# A nanobody against the ribonuclease P protein component

Target, the ribonuclease P protein component from Pseudomonadota: MPDVTPEHRPPAAGAPEGIPSPARLERLRRRRDFLRVAAARNKFVTPGMVVQAAPRPSGDDAIGVGFTVTRKVGSAVVRNRARRRLREIARQHLPLCGQPGTDYVLIGRGATVSRPFARLASDLARALSALHRRRRQGGTSA

Starting nanobody (VHH): QVQLQESGGGLVQAGGSLRLSCAASGSISKDHPFGWYRQAPGKQREFVAISFAHNKLLAGSVKGRFTISRDNAKNTVYLQMNSLEPEDTAVYYCNVRPGFGGYWGQGTQVTVSA

Backbone model:
Amino acid sequence: MPDVTPEHRPPAAGAPEGIPSPARLERLRRRRDFLRVAAARNKFVTPGMVVQAAPRPSGDDAIGVGFTVTRKVGSAVVRNRARRRLREIARQHLPLCGQPGTDYVLIGRGATVSRPFARLASDLARALSALHRRRRQGGTSA
Amino acid sequence: QVQLQESGGGLVQAGGSLRLSCAASGSISKDHPFGWYRQAPGKQREFVAISFAHNKLLAGSVKGRFTISRDNAKNTVYLQMNSLEPEDTAVYYCNVRPGFGGYWGQGTQVTVSA
């Protein structure tokens, strides 16, 4: 994936692509982790993705993230593109905007492949805000 | 393409207060993370505070002393810094991330003298 720097904006010193953040981002890879997060039944649907959330079983302050794309989205090539786009938006935004101690699963939809990146960022931000509000209002939910 | 203009930096005695502002020109959404980082001499740039989608997050080291607020009609984010300590001395950078990649301001110097 090419580096998408705002090429027409001269950066000040220290204009890195990544954001220094308070939380470490860890990849969910095991099927049981995806099933556990889905079973929490805590999700938010946006045009560009569905976001599921559950507390991390380890109790640490890291943020976990997994990615899935259903077969109905398209071919393997299309699904891989959607997955790559979700990975990139998560890398850019979850370490800063995600809730520490939480596992997320980002689920690709048909629009994930073509939706402008700024709108995918908005989708994720809205989902995180809504999911955080539910957790805060409900206290500690399992 | 977004351009950011910080203001409000300066020299202040320990215990004092400053308010930083950052105005964005260009198209951004209230959902996009918009906030502040800082970099002290010889140190890596570190997170201070952001606002996104009705949420606010502040670094633990400034929680209780700093407040972030946002005026979406003016595309502006503010950092109210109270009870300043010499350790808060740094160049403060505004940042917004409307998608892949992000935009940074040129920075504003904050110096807290003992």

The site spanned two helical stretches of the target, Glu88 to Cys97 and Phe117 to Arg133, along with loop residues such as Ile19, Pro20 and Pro22. The nanobody's three CDRs met the helices, while framework residues lay against the loop. Numbering is sequential along each chain and follows no antibody scheme.

All structures and outcomes here came from computational prediction, and none was measured in an experiment. Each round mutated the incumbent, the best nanobody so far, and was judged against it.

## Round 1: position 31

The mutation put asparagine in place of Asp31, a CDR1 residue that lay against the target's Ser122 and formed a salt bridge with its Arg126.

The variant scored far below the incumbent, and the model could not place it reliably. Asparagine keeps the shape of aspartate but drops the charge, so the likely cause was a weaker attraction to Arg126.

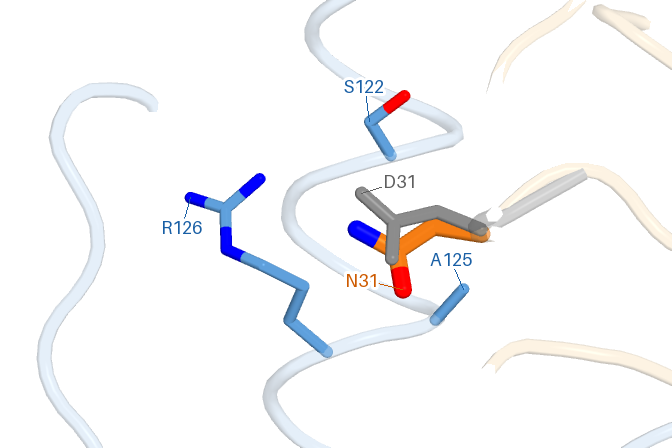
Asparagine (orange) in place of Asp31 (gray), laid onto the incumbent's pose, with target Ser122, Ala125 and Arg126 in blue. Dashes in these pictures mark polar contacts in a single prediction; the text goes by what most predictions agree on, which may be fewer bonds.

## Round 2: position 99

Arginine went in place of Gly99 in CDR3. The glycine's backbone had hydrogen-bonded to target His93.

The predicted effect was strongly negative, and no dependable pose emerged. Glycine lets a backbone come very close to its partner, and there was probably no room here for a long, charged side chain.

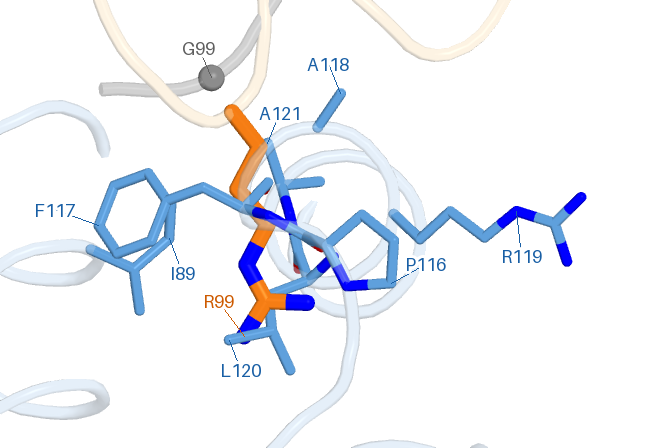
Arginine in place of Gly99, overlaid on the incumbent's pose near target Ile89, Phe117, Ala118 and Ala121.

## Round 3: positions 33, 52 and 99

This round combined valine in place of Pro33, histidine in place of Phe52 and arginine in place of Gly99. In CDR1, Pro33 had rested on target His93 and Cys97. In CDR2, Phe52 had covered target Cys97 and Ala125, while Gly99 supplied the backbone bond to His93.

The combination scored far below the incumbent, with its placement uncertain. Arg99 had been enough for a large drop on its own, so little could be learned about the other mutations.

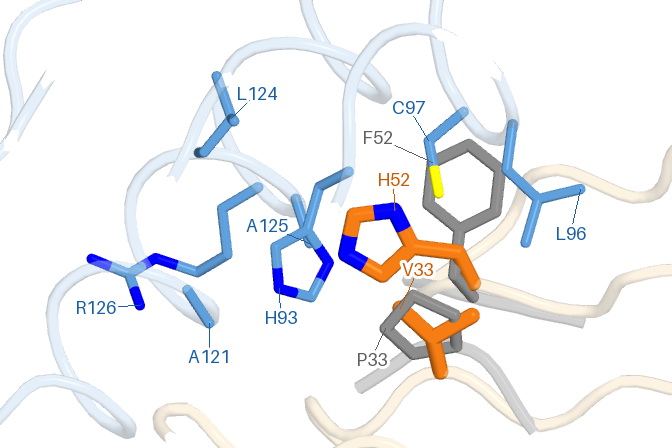
Histidine in place of Phe52 and valine in place of Pro33, overlaid on the incumbent's pose near target His93, Cys97 and Ala125.

## Round 4: positions 33 and 97

The nanobody received asparagine in place of Pro33 and isoleucine in place of Arg97. The proline had sat against target His93 and Cys97. The arginine, in CDR3, had lain along target Ile19 and hydrogen-bonded to Gln92.

Together they had a large negative predicted effect and left the pose unresolved. Losing proline may have loosened CDR1, and isoleucine has less reach than arginine, but this round could not separate those effects.

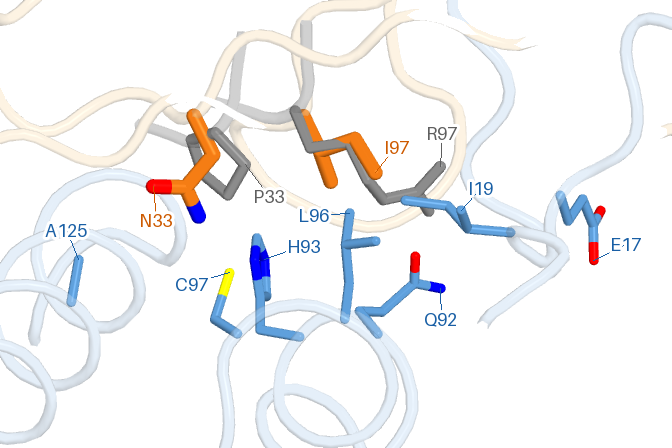
Isoleucine in place of Arg97 and asparagine in place of Pro33, overlaid on the incumbent's pose near target Ile19, Gln92, His93 and Cys97.

## Round 5: positions 52, 100 and 103

The mutations were tyrosine in place of Phe52, methionine in place of Phe100 and arginine in place of Tyr103. Phe52 had contacted target Cys97 and Ala125, and Phe100 in CDR3 had contacted target Glu88, Gln92 and Phe117. Tyr103, also in CDR3, had no consistent partner.

The variant scored below the incumbent and lacked a trustworthy pose. An added hydroxyl may have suited the nonpolar patch at target Cys97 poorly, though any of the mutations could have been responsible.

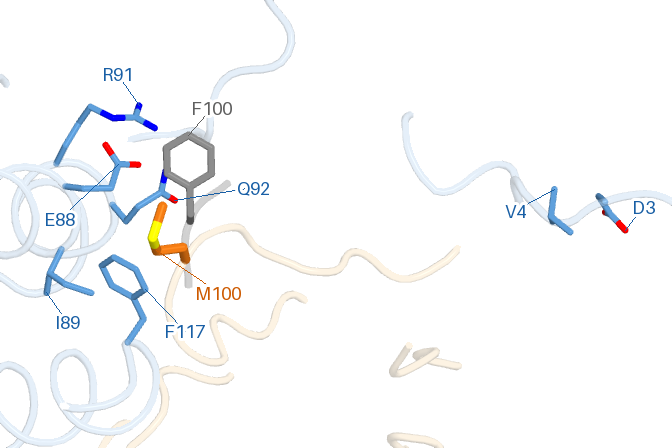
Methionine in place of Phe100, with target Glu88, Ile89, Gln92 and Phe117.

## Round 6: position 102

Asparagine was tried in place of Gly102, a CDR3 residue with no lasting contact with the target.

The predicted effect was negative, and the pose was uncertain. The contacts did not explain this, although the loop may have relied on glycine's backbone freedom.

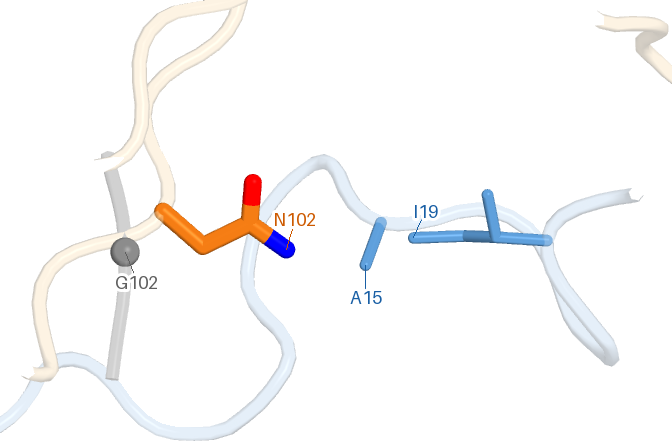
Asparagine in place of Gly102, with target Ala15 and Ile19.

## Round 7: position 97

Here the only mutation was isoleucine in place of Arg97, whose partners had been target Ile19 and, through a hydrogen bond, Gln92.

This variant scored far below the incumbent and could not be positioned with confidence. A short side chain that branches next to the backbone probably could not fill the space arginine had spanned. This mutation alone could have accounted for the drop in round 4.

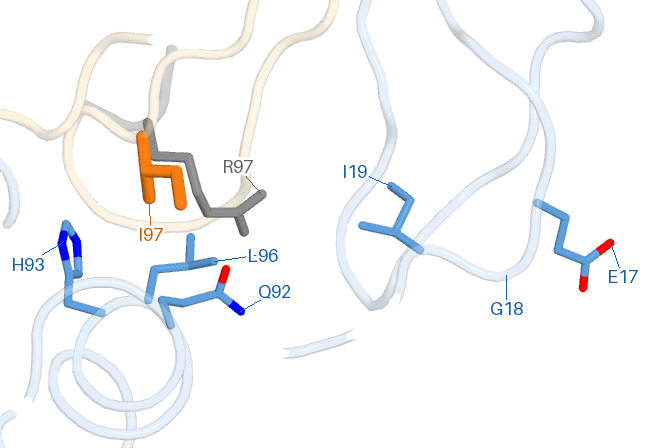
Isoleucine in place of Arg97, with target Ile19, Gln92, His93 and Leu96.

## Round 8: positions 55, 99 and 100

This variant had glutamine in place of Asn55, serine in place of Gly99 and methionine in place of Phe100. Asn55, in CDR2, had touched target Ser129 and hydrogen-bonded to His132. Gly99 had bonded to target His93, and Phe100 had leaned on target Glu88, Gln92 and Phe117.

The predicted effect was large and negative, with no reliable pose. That fitted the idea of little room at position 99, but serine was never tested alone.

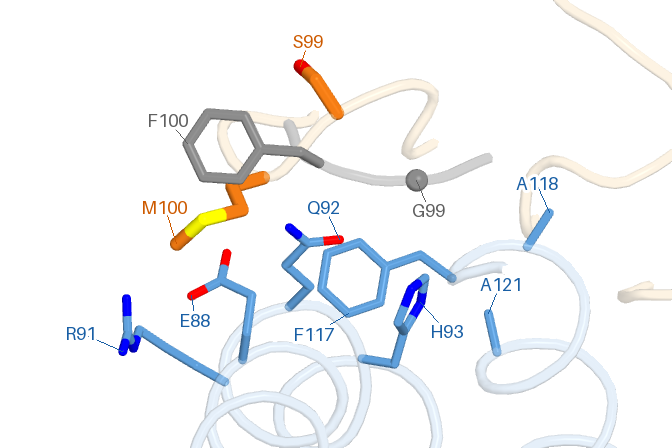
Methionine in place of Phe100 and serine in place of Gly99, with target Glu88, Gln92, His93 and Phe117.

## Round 9: position 57

Arginine went in place of Leu57 in CDR2. The leucine had only grazed target Pro22 and Leu96.

The variant scored above the incumbent and replaced it. Arg57 lay against target Pro22 and Pro100 and hydrogen-bonded to the backbone of target Pro95, Leu96 and Gly98, while Asn55 lost its bond to target His132. Carbonyls left exposed at the end of a helix are good partners for arginine's guanidinium group, which probably explained the gain.

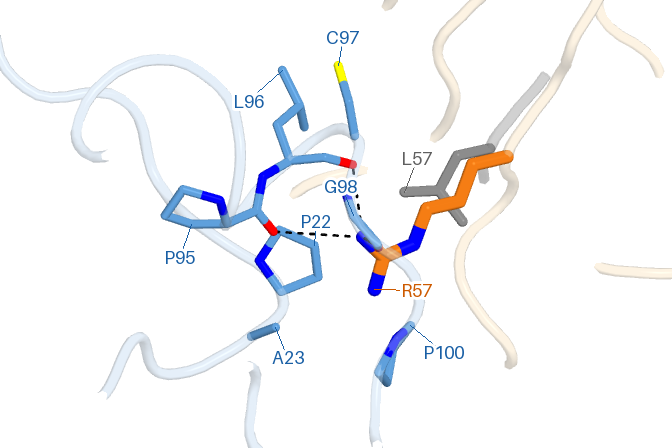
Arginine in place of Leu57, with target Pro22, Pro95, Leu96, Gly98 and Pro100.

## Round 10: position 52

The mutation was leucine in place of Phe52, whose ring had sat on target Cys97 and Ala125.

It scored far below the incumbent, and the model settled on no clear pose. Greasiness alone was evidently insufficient, and these small target residues probably needed a broad, flat, nonpolar ring to cover them. The earlier histidine and tyrosine variants were consistent with that, though both carried other mutations.

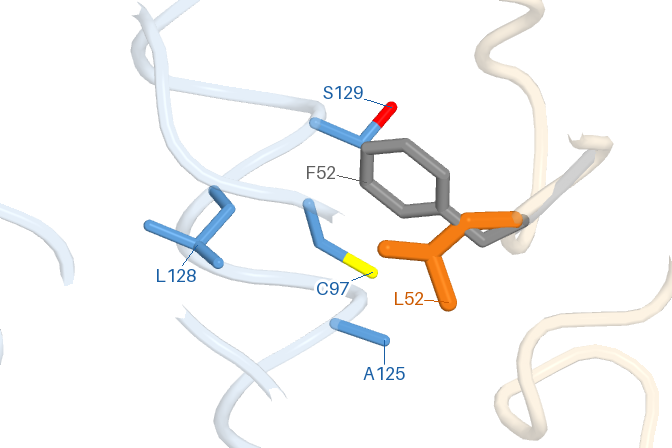
Leucine in place of Phe52, overlaid on the incumbent's pose near target Cys97, Ala125, Leu128 and Ser129.

## Round 11: position 54

Tyrosine was put in place of His54, a CDR2 residue without a steady partner on the target.

The variant scored about level with the incumbent and was not kept. Tyr54 found no stable contact either, and neighboring Asn55 stopped packing against target Ser129. The larger ring apparently had nothing useful to rest on.

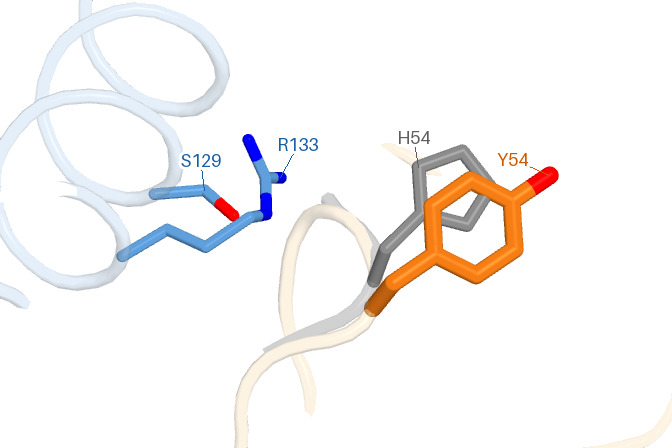
Tyrosine in place of His54, with target Ser129 and Arg133.

## Round 12: positions 54 and 100

This round paired aspartate in place of His54 with glutamine in place of Phe100. His54 had made no regular contact, and in the incumbent Phe100 lay against target Glu88 and Gln92.

The predicted effect was positive, and both mutations were carried forward. Asp54 just brushed target Ser129 and Arg133, while Gln100 rested on target Phe117. A negative charge near Arg133 may have helped, as may a slimmer side chain at position 100, but neither was tested separately.

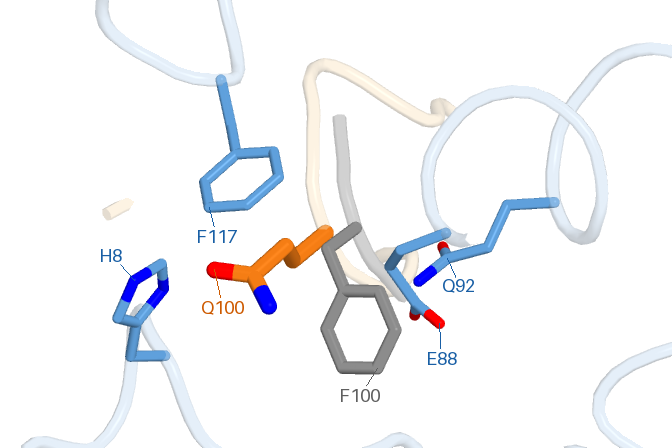
Glutamine in place of Phe100, with target Glu88, Gln92 and Phe117.

## Round 13: positions 56, 95 and 100

The mutations were threonine in place of Lys56 in CDR2, with phenylalanine in place of Asn95 and leucine in place of Gln100 in CDR3. Only Gln100 had a steady partner, target Phe117.

Scoring above the incumbent, this variant took over with all its mutations. Leu100 nestled among target Glu88, Ile89, Gln92 and Phe117, and Phe95 reached target Ile19, while Thr56 made no consistent contact. The nanobody's Arg97 also gained packing on target His93 and a hydrogen bond to the Gln92 backbone. Better burial of nonpolar surface was a plausible reason, though the credit could not be divided.

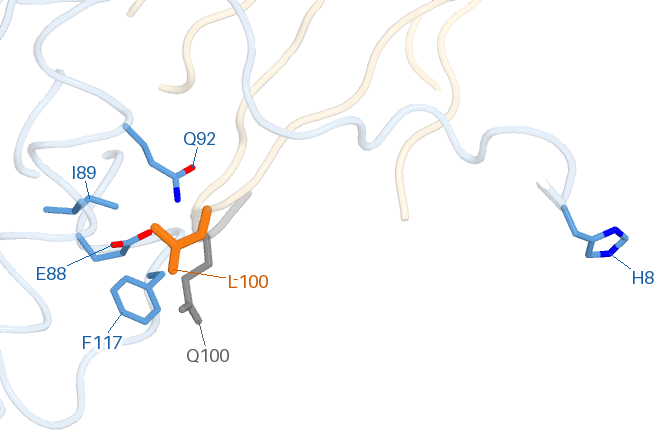
Leucine in place of Gln100, with target Glu88, Ile89, Gln92 and Phe117.

## Round 14: positions 57 and 102

Tyrosine went in place of Arg57, and leucine in place of Gly102. Arg57 had contacted target Pro22 and Pro100 and bonded to the backbone of target Pro95 and Leu96. Gly102 had skimmed target Ala15, Pro16 and Glu17.

The predicted effect was strongly negative. The pose shifted, Tyr57 made only glancing contact with target Leu96 and Pro100, and Leu102 met target Ile19. The nanobody's Tyr37 and Ile50 gained packing on target Pro20 and Leu96, respectively. However, its Arg97 and Gly101 each lost a hydrogen bond to target Gln92, and its Leu100 left target Ile89. Rounds 6 and 9 suggested that both mutations could have contributed, by restricting CDR3 and removing the bonds at the helix end.

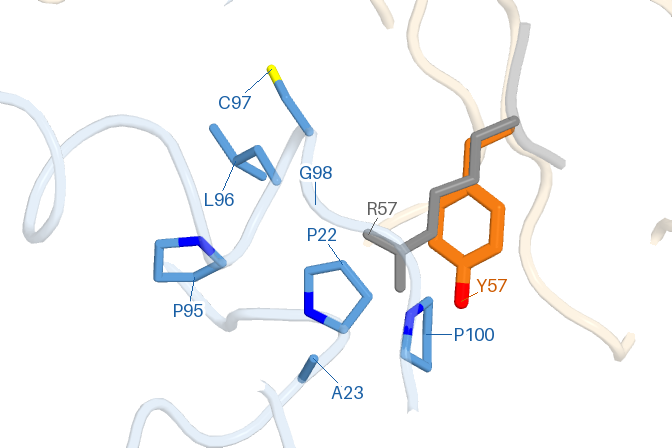
Tyrosine in place of Arg57, with target Pro22, Pro95, Leu96 and Pro100.

## Round 15: positions 55 and 97

The variant carried tyrosine in place of Asn55 and phenylalanine in place of Arg97. Asn55 had lightly touched target Ser129 and His132. Arg97 had packed against target Ile19, Gln92 and His93, bonding to both the side chain and the backbone of Gln92.

The predicted effect was roughly neutral, so the incumbent stayed. Tyr55 settled on target Ser129 and His132, and Phe97 on target Leu96. The nanobody's Ile50 and Phe52 picked up target Leu96 and Leu128, respectively. Its Arg57 traded packing on target Pro100 for a bond to the backbone of target Cys97, and its Leu100 lost target Gln92. New packing may have offset the lost hydrogen bonds. Position 97 could evidently do without arginine in this setting, perhaps because phenylalanine filled more space than isoleucine.

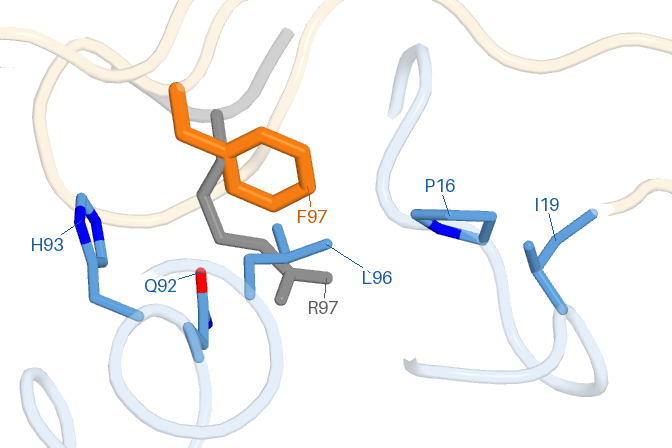
Phenylalanine in place of Arg97, with target Ile19, Gln92, His93 and Leu96.

## The best design

The best nanobody came from round 13: QVQLQESGGGLVQAGGSLRLSCAASGSISKDHPFGWYRQAPGKQREFVAISFADNTRLAGSVKGRFTISRDNAKNTVYLQMNSLEPEDTAVYYCFVRPGLGGYWGQGTQVTVSA

It differed from the start by Asp54, Thr56, Arg57, Phe95 and Leu100. It scored far above the starting design, and its interface was predicted with confidence.

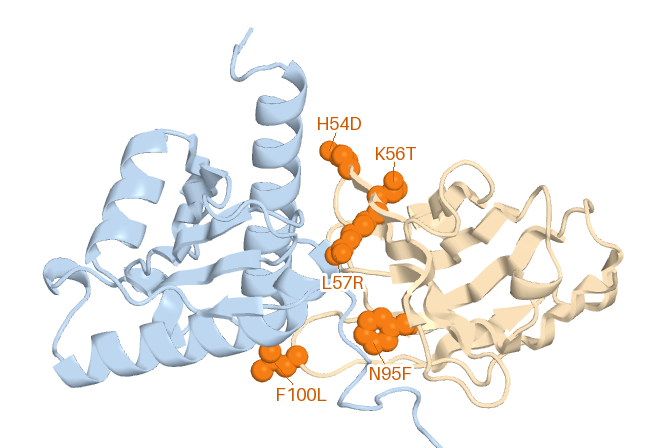
The final complex, with the target in pale blue, the nanobody in pale orange and the side chains that differ from the start as orange spheres.

## What the predictions favored at this site

In CDR2, the predictions favored arginine at position 57, bonding to the target backbone at Pro95 and Leu96, and phenylalanine at 52, covering target Cys97 and Ala125. In CDR1, they favored aspartate at 31 beside target Arg126, although the final model showed packing there without the original salt bridge. The nanobody's His32 and Pro33 stayed against the helices throughout the gains, but neither was tested alone.

In CDR3, they favored glycine at 99 and 102 and a large side chain at 97, where arginine engaged target Gln92 and His93. Leucine at 100, by target Ile89 and Phe117, and phenylalanine at 95, on target Ile19, had support only as part of a combination. Positions 54 and 56 made little contact and appeared more forgiving.

The changes to avoid, on these predictions, were neutralizing the nanobody's Asp31, replacing Gly99 or Gly102, and putting shorter aliphatic side chains in place of Phe52 or Arg97.